User: The target is a lipocalin-like domain-containing protein from the Telluria group.

Target sequence: MSFLKSAVRPKTLSRATVILMIASASQAGWADVSNNSNELVGTWTLTKVLDSSSIASIDDTEAADLVGKALVIAPDKITVAGESCRKRPTFTRHYEDAARYIRETAHAPVDRLGIPTTVEAVELSCTEALIKGYNKIVVYWKGFFFDAVKNE

Starting binder: SFLRRLTSFVREGGVPNESERALEIIERLAERGEEEPYLEFEELFEEDPKEAYKKVVDYIREEGVSDEQ

Computed backbone of the complex, before any changes:
């Protein structure tokens, strides 16, 4: 049998909207090879404090208070816990040796971050995303590393 | 010097749990006279010195400023 039998679709207006959204997602333009923004675009939740850098502007208590807050990644704007980044995200992607990269950019050890040995980093302006898995990233914000999970 | 006033405020207890690494970087910037990018925060310092400190530290981290000689 087909789907939910909720064929009680209300008349039709919603279908046009759904079609447009599907087309937008599947017809998202030929994304620049250097900018794969469509898979990061969306709302994420900061789920855990992983570690800090030696150049943090917040302390452990402030970082803990960010758990549960939203990271909103839009094509033209990044918002973390309600604070908007001043610069537009570039979504520039590059692959790095994780231990070297975190040591050099954050003066921190890599071992608490749970990222791959070779990690993809994505520039988001006032924060950066380290790709950890499907819909899971590590976010570097104000000198702290957070796990983040994409909301559905 | 703005950066010296900033570090003095922080070291006198104006920012609890401050980052010693960030302070070392700010102090070296002041010693080298490299204050130009930070002067935009001087007016904020007069109104809210803790926030000005945080802005300076965020700038250092985001721009990748190094204290290497």
């Amino acid at each position: 049998m087909s789907f939910l039998k909720s064929a009680v679709r209300p008349k039709t207006l919603s279908r046009a909207t759904v079609i447009l959204m599907i087309a937008s997602a599947s017809q998202a333009g030929w994304a620049d090879v250097s900018n794969n923004s469509n898979e990061l675009v969306g709302t994420w939740t900061l789920t855990k404090v992983l570690d800090s850098s030696s150049i943090a502007s917040i302390d452990d208590t402030e970082a803990a208070d960010l758990v549960g807050k939203a990271l909103v990644i839009a094509p033209d704007k990044i918002t973390v816990a309600g604070e908007s980044c001043r610069k537009r995200p570039t979504f520039t992607r590059h692959y790095e040796d994780a231990a070297r990269y975190i040591r050099e950019t954050a003066h921190a050890p890599v071992d608490r971050l749970g990222i791959p040995t070779t990690v993809e980093a994505v520039e988001l302006s006032c924060t950066e995303a380290l790709i950890k898995g499907y819909n899971k990233i590590v976010v570097y914000w104000k000198g702290f590393f957070f796990d983040a999970v994409k909301n559905e | 010097s703005f950066l010296r006033r900033l570090t003095s405020f922080v070291r006198e207890g104006g920012v609890p749990n401050e980052s010693e690494r960030a302070l070392e970087i700010i102090e070296r910037l002041a010693e080298r006279g490299e204050e130009e990018p930070y002067l935009e925060f001087e007016e904020l310092f007069e109104e809210d010195p803790k926030e000005a400190y945080k802005k300076v530290v965020d700038y250092i981290r985001e721009e990748g400023v190094s204290d290497e000689q």

Advisor: All structures and binding effects discussed here are computed, not measured.

User: Does predicted binding rise after V57→Y in the binder?

Advisor: No, it falls sharply. Binder V57, in helix 4, rests against target S57, and with tyrosine there is no reliable bound arrangement. The ring is probably too bulky for a position so close to the target's loop.

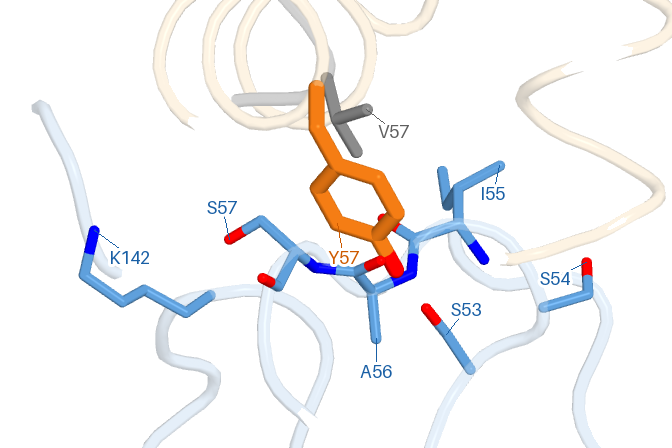
V57→Y overlaid on the parent's pose, with the old side chain gray, the new one orange and target residues, including S57 and K142, blue. Each close-up shows one of several predicted models, with close polar atoms joined by dashes; the text follows the consensus of the predictions, so the two can differ.

User: True or false: R61→Y with E62→F would boost affinity.

Advisor: False; predicted affinity drops steeply. In helix 4, binder R61 lies against target I55, Y140, K142 and G143, while binder E62 touches target C126. The variant has no dependable placement. Neighbouring rings may crowd this patch, though neither substitution can be blamed alone.

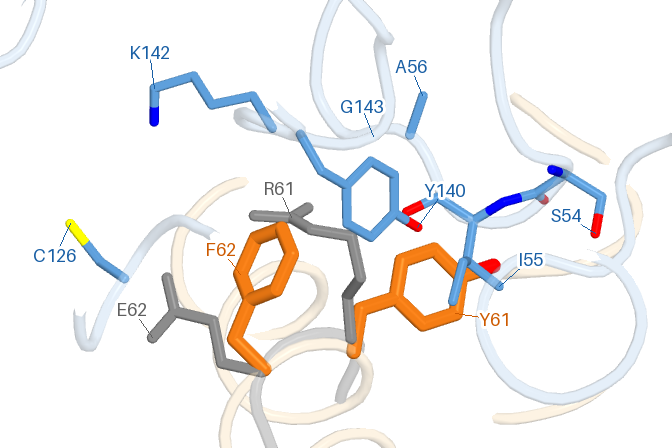
R61→Y and E62→F overlaid on the parent's pose, near target I55, C126 and Y140.

User: Is the E63→D variant a weaker or stronger partner?

Advisor: Weaker, by prediction. Binder E63, in helix 4, forms a salt bridge with target K87. Aspartate keeps it, and binder Y59 gains contact with target R86, so the contacts don't explain the decline. The shorter acid may reach the lysine less comfortably.

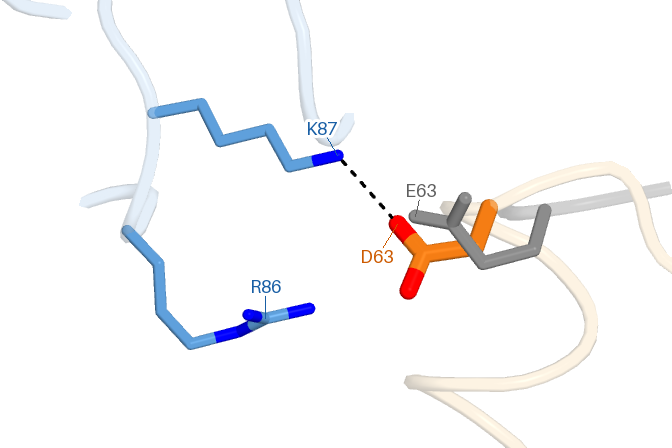
E63→D beside target R86 and K87.

User: What's the effect of F41→Y on binding?

Advisor: Positive, as modelled. Binder F41, in helix 3, has no consistent target contact, whereas tyrosine grazes target R86. Binder D58 also settles against target K142, its salt-bridge partner. The added hydroxyl may suit this polar edge of the interface. This variant becomes the parent, the design on which further substitutions are made.

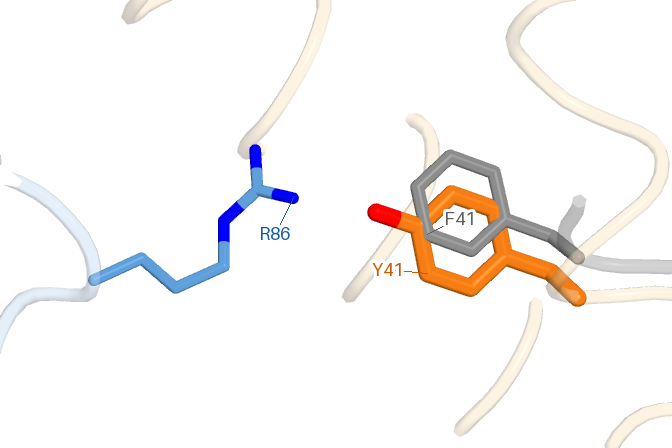
F41→Y beside target R86.

User: Claim: A22→M with K54→R binds better than the parent. Agree or disagree?

Advisor: Disagree; it is predicted to bind worse. In helix 2, binder A22 only brushes target S54 and I55, while methionine presses on I55. In helix 4, arginine keeps the lysine's contact with target S57 and salt bridge to target E62, adding a hydrogen bond to the S57 backbone. However, binder R21 leaves target S54 and I55, and binder D58 loses its packing against target K142. Those losses may outweigh the gains.

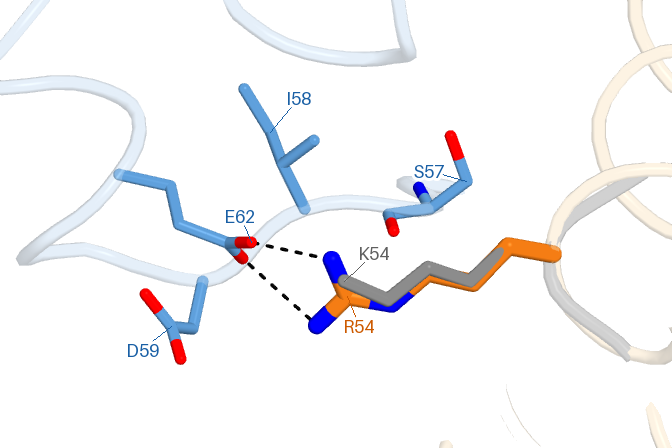
K54→R near target S57 and E62, with the parent overlaid on the variant's pose.

User: Is binding gained or reduced with Y59→N plus R61→Y?

Advisor: Greatly reduced, in the prediction. In helix 4, binder Y59 skims target R86, and binder R61 hydrogen-bonds to the target's I55 backbone while covering the patch around Y140. No convincing complex emerges. Both variants with tyrosine at 61 fare badly, which casts suspicion on it without isolating it.

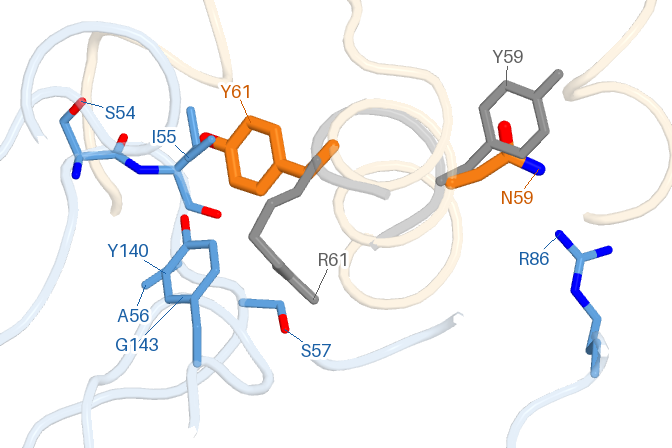
Y59→N and R61→Y overlaid on the parent's pose, near target I55, R86 and Y140.

User: Determine whether binding rises after E63→R.

Advisor: No, computed binding falls a long way, and the binder's position becomes uncertain. The acid that pairs with target K87 turns into a positive charge, probably replacing attraction with repulsion. Together with the aspartate result, this suggests that both charge and reach matter.

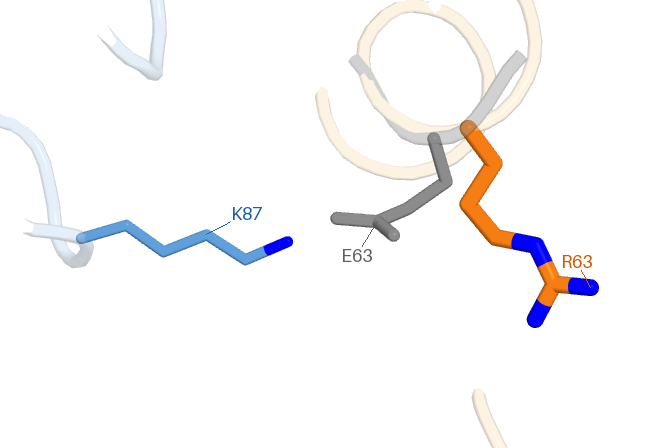
E63→R overlaid on the parent's pose, beside target K87.

User: True or false: R21→H with K54→E would raise affinity.

Advisor: False; expected affinity is far lower, with no trustworthy docking. In the parent, binder R21 in helix 2 leans on target S54 and I55, and binder K54 pairs with target E62. Glutamate could repel that acid, but the histidine's share cannot be separated out.

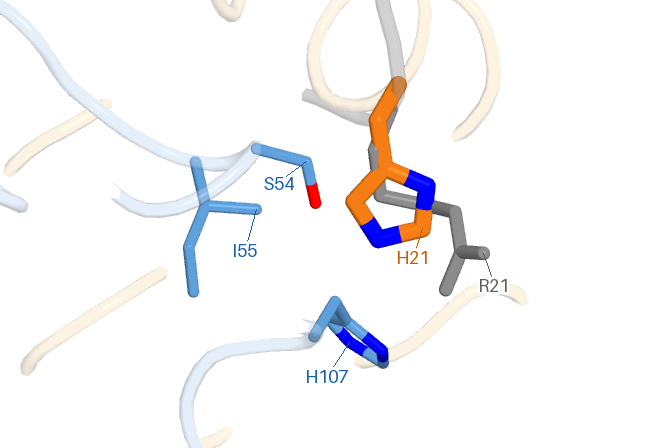
R21→H overlaid on the parent's pose, near target S54, I55 and H107.

User: Does R21→L with R61→H make a weaker or stronger partner?

Advisor: Much weaker, the prediction suggests. Both binder arginines contact target I55 in the parent, and the variant finds no reliable placement. Shortening both may leave that part of the target's loop poorly covered.

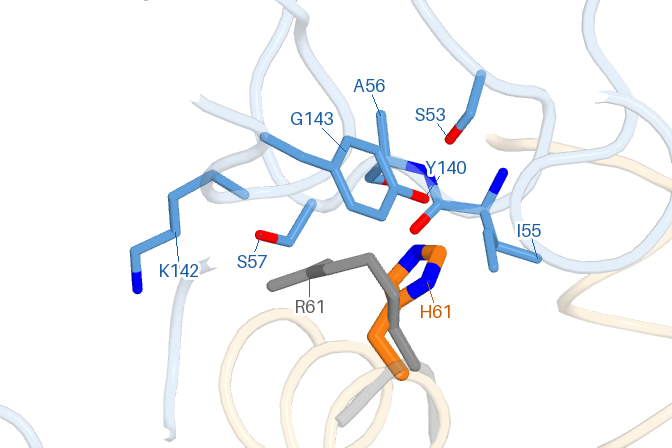
R61→H overlaid on the parent's pose, near target I55, Y140 and K142.

User: What's the effect of R21→Y?

Advisor: Neutral, as computed. Tyrosine keeps the arginine's contact with target I55, gives up target S54, and both touches and hydrogen-bonds to target H107. The exchange seems roughly even, and the parent keeps R21.

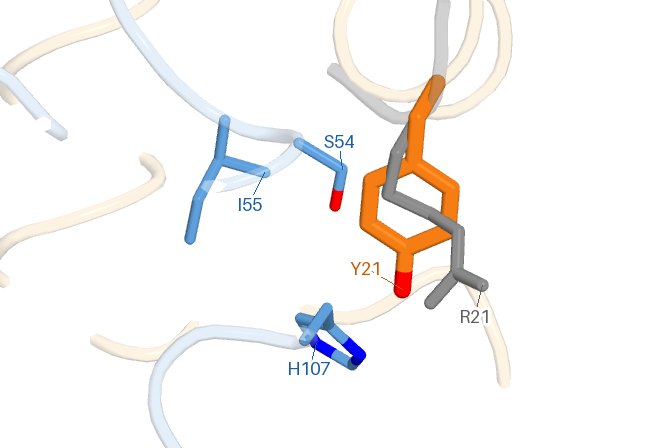
R21→Y among target S54, I55 and H107.

User: Claim: the S19→L variant is a better binder than the parent. Agree?

Advisor: Disagree; modelled binding is worse. Binder S19 sits in a loop, lightly touching target S54, I55 and A56. Leucine lies against target S57 instead. Binder E18 gains a hydrogen bond to the target's D60 backbone, but binder D58 loses its packing against target K142. A small side chain may let the loops fit together better.

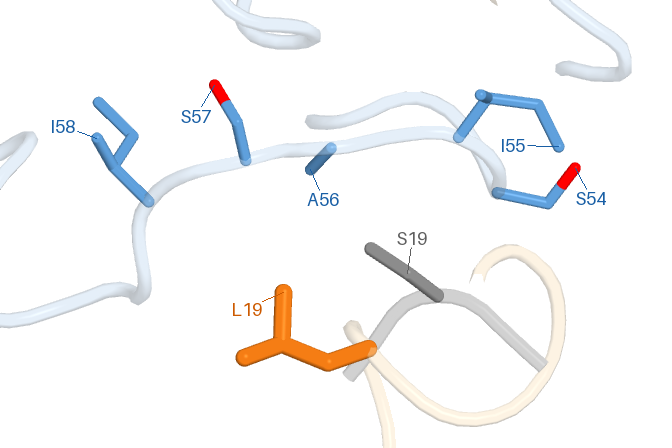
S19→L beside target residues S54 through I58.

User: Is binding gained or reduced with R61→A plus E62→K?

Advisor: Predicted binding is heavily reduced, with no well-defined complex. Alanine removes most of the side chain that covers target I55 and Y140, while lysine reverses the charge beside target C126. Either or both could be responsible.

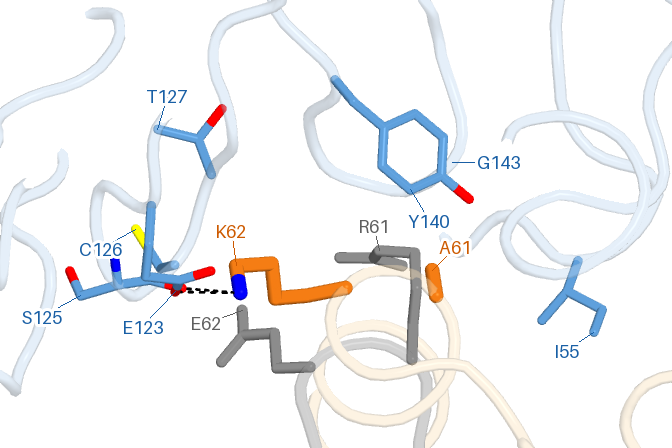
R61→A and E62→K near target I55, C126 and Y140.

User: Determine whether binding rises after K54→S.

Advisor: No, it is predicted to fall. Serine hydrogen-bonds to the target's S57 backbone but gives up the lysine's packing there and its salt bridge with target E62. Binder D58 also stops nestling against target K142. In this parent, the new bond apparently doesn't cover the losses.

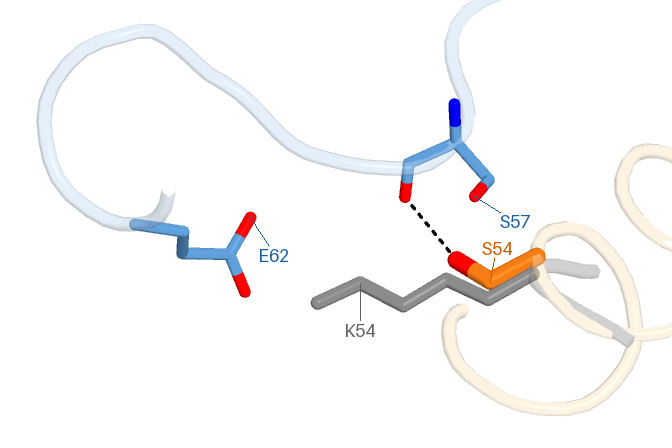
K54→S near target S57 and E62.

User: True or false: S19→F with R61→W would boost affinity.

Advisor: False; computed affinity plunges, and no bound arrangement is credible. Large rings replace both the small serine beside the target's S54 loop and the arginine against target I55 and Y140. Crowding is plausible at either site.

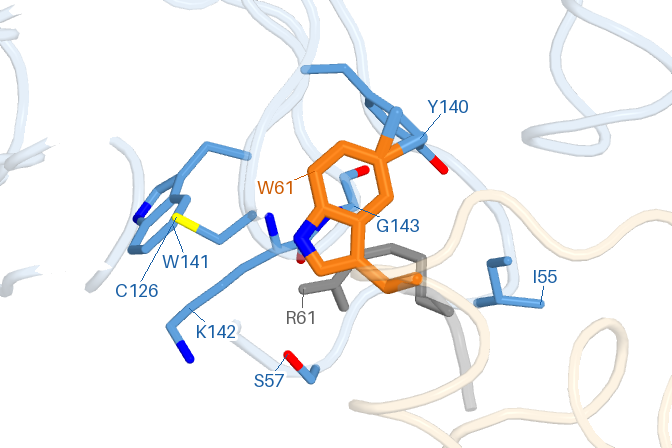
R61→W near target I55, Y140 and K142.

User: Is the variant with E18→Y and R61→I a weaker or stronger partner?

Advisor: Stronger, it appears from the prediction. Binder E18, in a loop, only grazes target I58 and D59, whereas tyrosine lies against both and target S57. Binder I61 gives up the arginine's backbone hydrogen bond and its contact with target G143, but keeps target I55, Y140 and K142 and adds A56. A compact hydrophobic side chain plausibly suits these nonpolar surfaces.

Binder S19 also closes in on target I55 and A56, binder K54 trades packing for a backbone hydrogen bond at target S57, and binder D58 loses packing against target K142. Neither substitution earns the credit alone, and both enter the new parent.

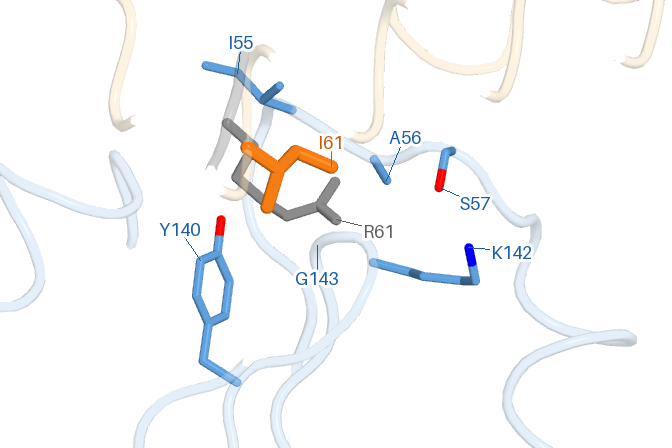
R61→I among target I55, A56, Y140 and K142.

User: What does K54→S do to binding in this parent?

Advisor: Positive, by prediction. Serine keeps the hydrogen bond to the target's S57 backbone and again forfeits the salt bridge to target E62. This time binder N17 touches and hydrogen-bonds to target D59, and binder I25 meets target I55, while binder Y18 loses its hold on target S57, I58 and D59. The substitution that hurt earlier now helps, perhaps because the binder can settle differently with Y18 and I61 present. It is carried forward.

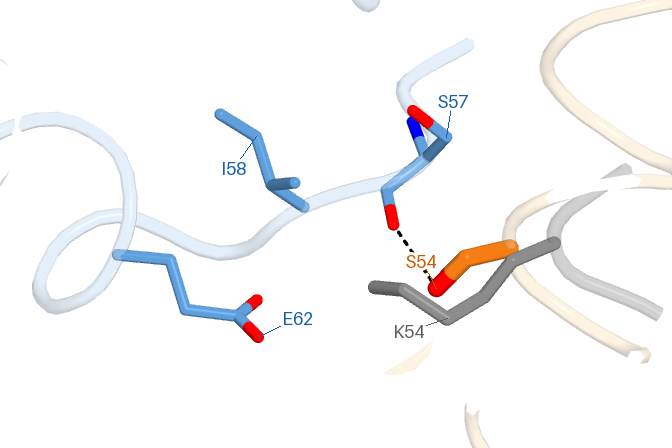
K54→S near target S57, I58 and E62.

User: Claim: E34→M with S54→T improves on the parent. Agree or disagree?

Advisor: Agree, it is expected to bind better. Binder position 34, in a loop, has no lasting target contact before or after. Threonine at 54 loses the serine's hydrogen bond and only brushes target S57 and K142, but binder D58 regains its packing against K142. That may explain the gain, though neither substitution is isolated. Both join the parent.

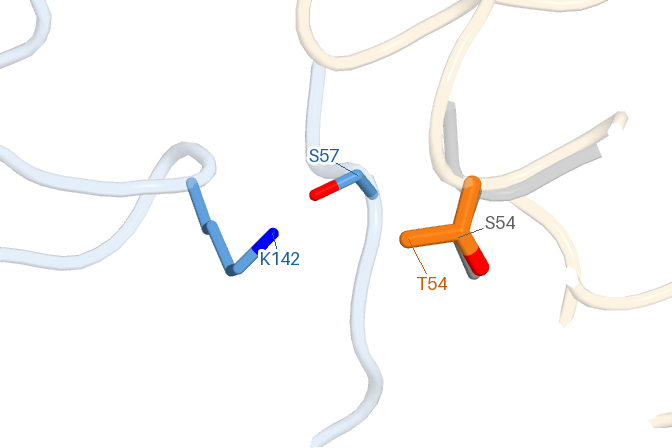
Binder S54→T near target S57 and K142.

User: Is binding gained or reduced with F9→R?

Advisor: Neither; predicted binding is about the same. Binder position 9, in helix 1, makes no persistent target contact with either side chain, which probably explains the indifference. The parent keeps F9.

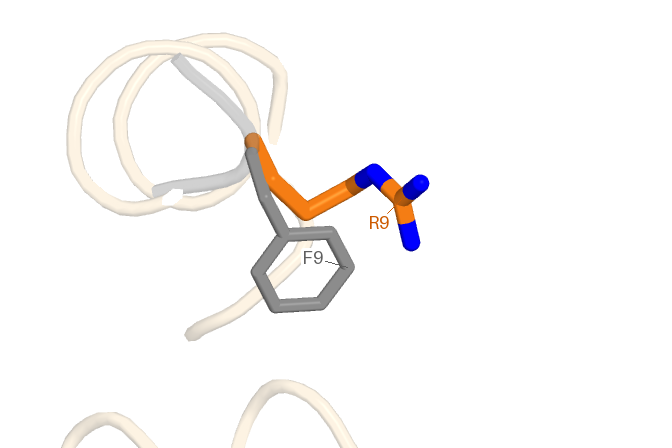
F9→R, with no target residue close enough to show.

User: Determine whether binding rises after E40→W with E62→F.

Advisor: No, modelled binding falls severely, leaving no dependable complex. Binder E40, in helix 3, has no regular target contact, while binder E62 rests on target C126. That makes position 62 the likelier cause, although it is never changed alone.

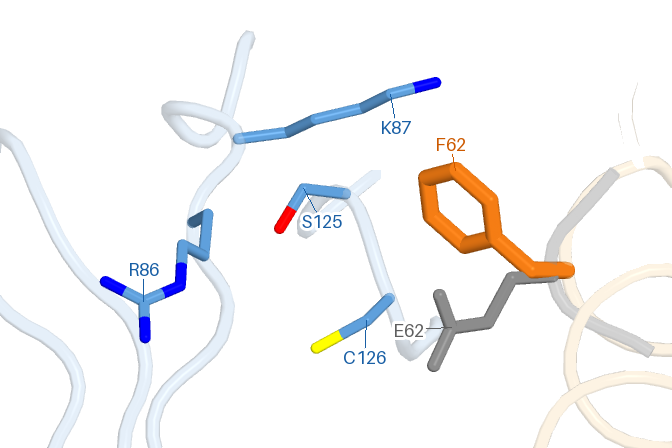
Binder E62→F near target R86, K87 and C126.

User: Which design is best overall?

Advisor: The one carrying E18→Y, E34→M, F41→Y, K54→T (by way of serine) and R61→I. It is predicted to bind far better than the start, with a confidently modelled interface.

Final binder: SFLRRLTSFVREGGVPNYSERALEIIERLAERGMEEPYLEYEELFEEDPKEAYTKVVDYIIEEGVSDEQ

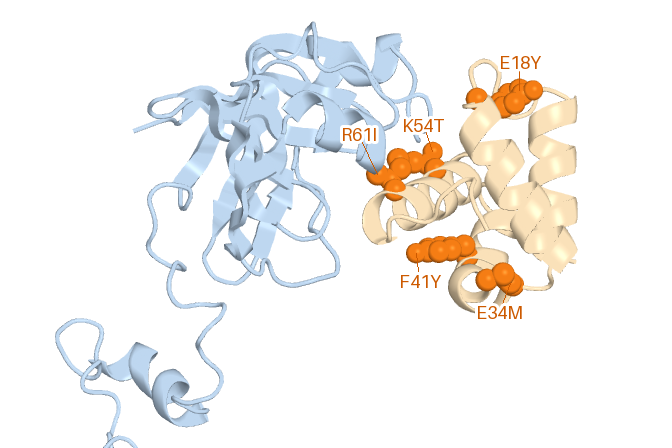
The final complex, with the target pale blue, the binder pale orange and side chains that differ from the start as orange spheres.

User: What does this target want from a binder?

Advisor: The predictions favor a close fit along the target's loop from S54 to D59. Binder N17 hydrogen-bonds to target D59, the small binder S19 bonds to the loop's backbone, and binder R21 and I25 cover target I55, with tyrosine tolerated at 21. In helix 4, they favor compact hydrophobic side chains: V57 against target S57, and I61 against target I55, A56, Y140 and K142, although isoleucine's benefit is seen only alongside binder Y18.

Complementary charges surround this patch. Binder D58 pairs with target K142, binder E63 with target K87, binder K50 with target E62, and binder K55 with target E83. Binder position 54 depends on context, with serine outdoing lysine only once Y18 and I61 are present.

The predictions argue against tyrosine at binder position 57, bulk at 19, and a shorter acid or a positive charge at 63. Rings at 61 and replacements of binder E62 also look best avoided, though that evidence comes entirely from paired substitutions.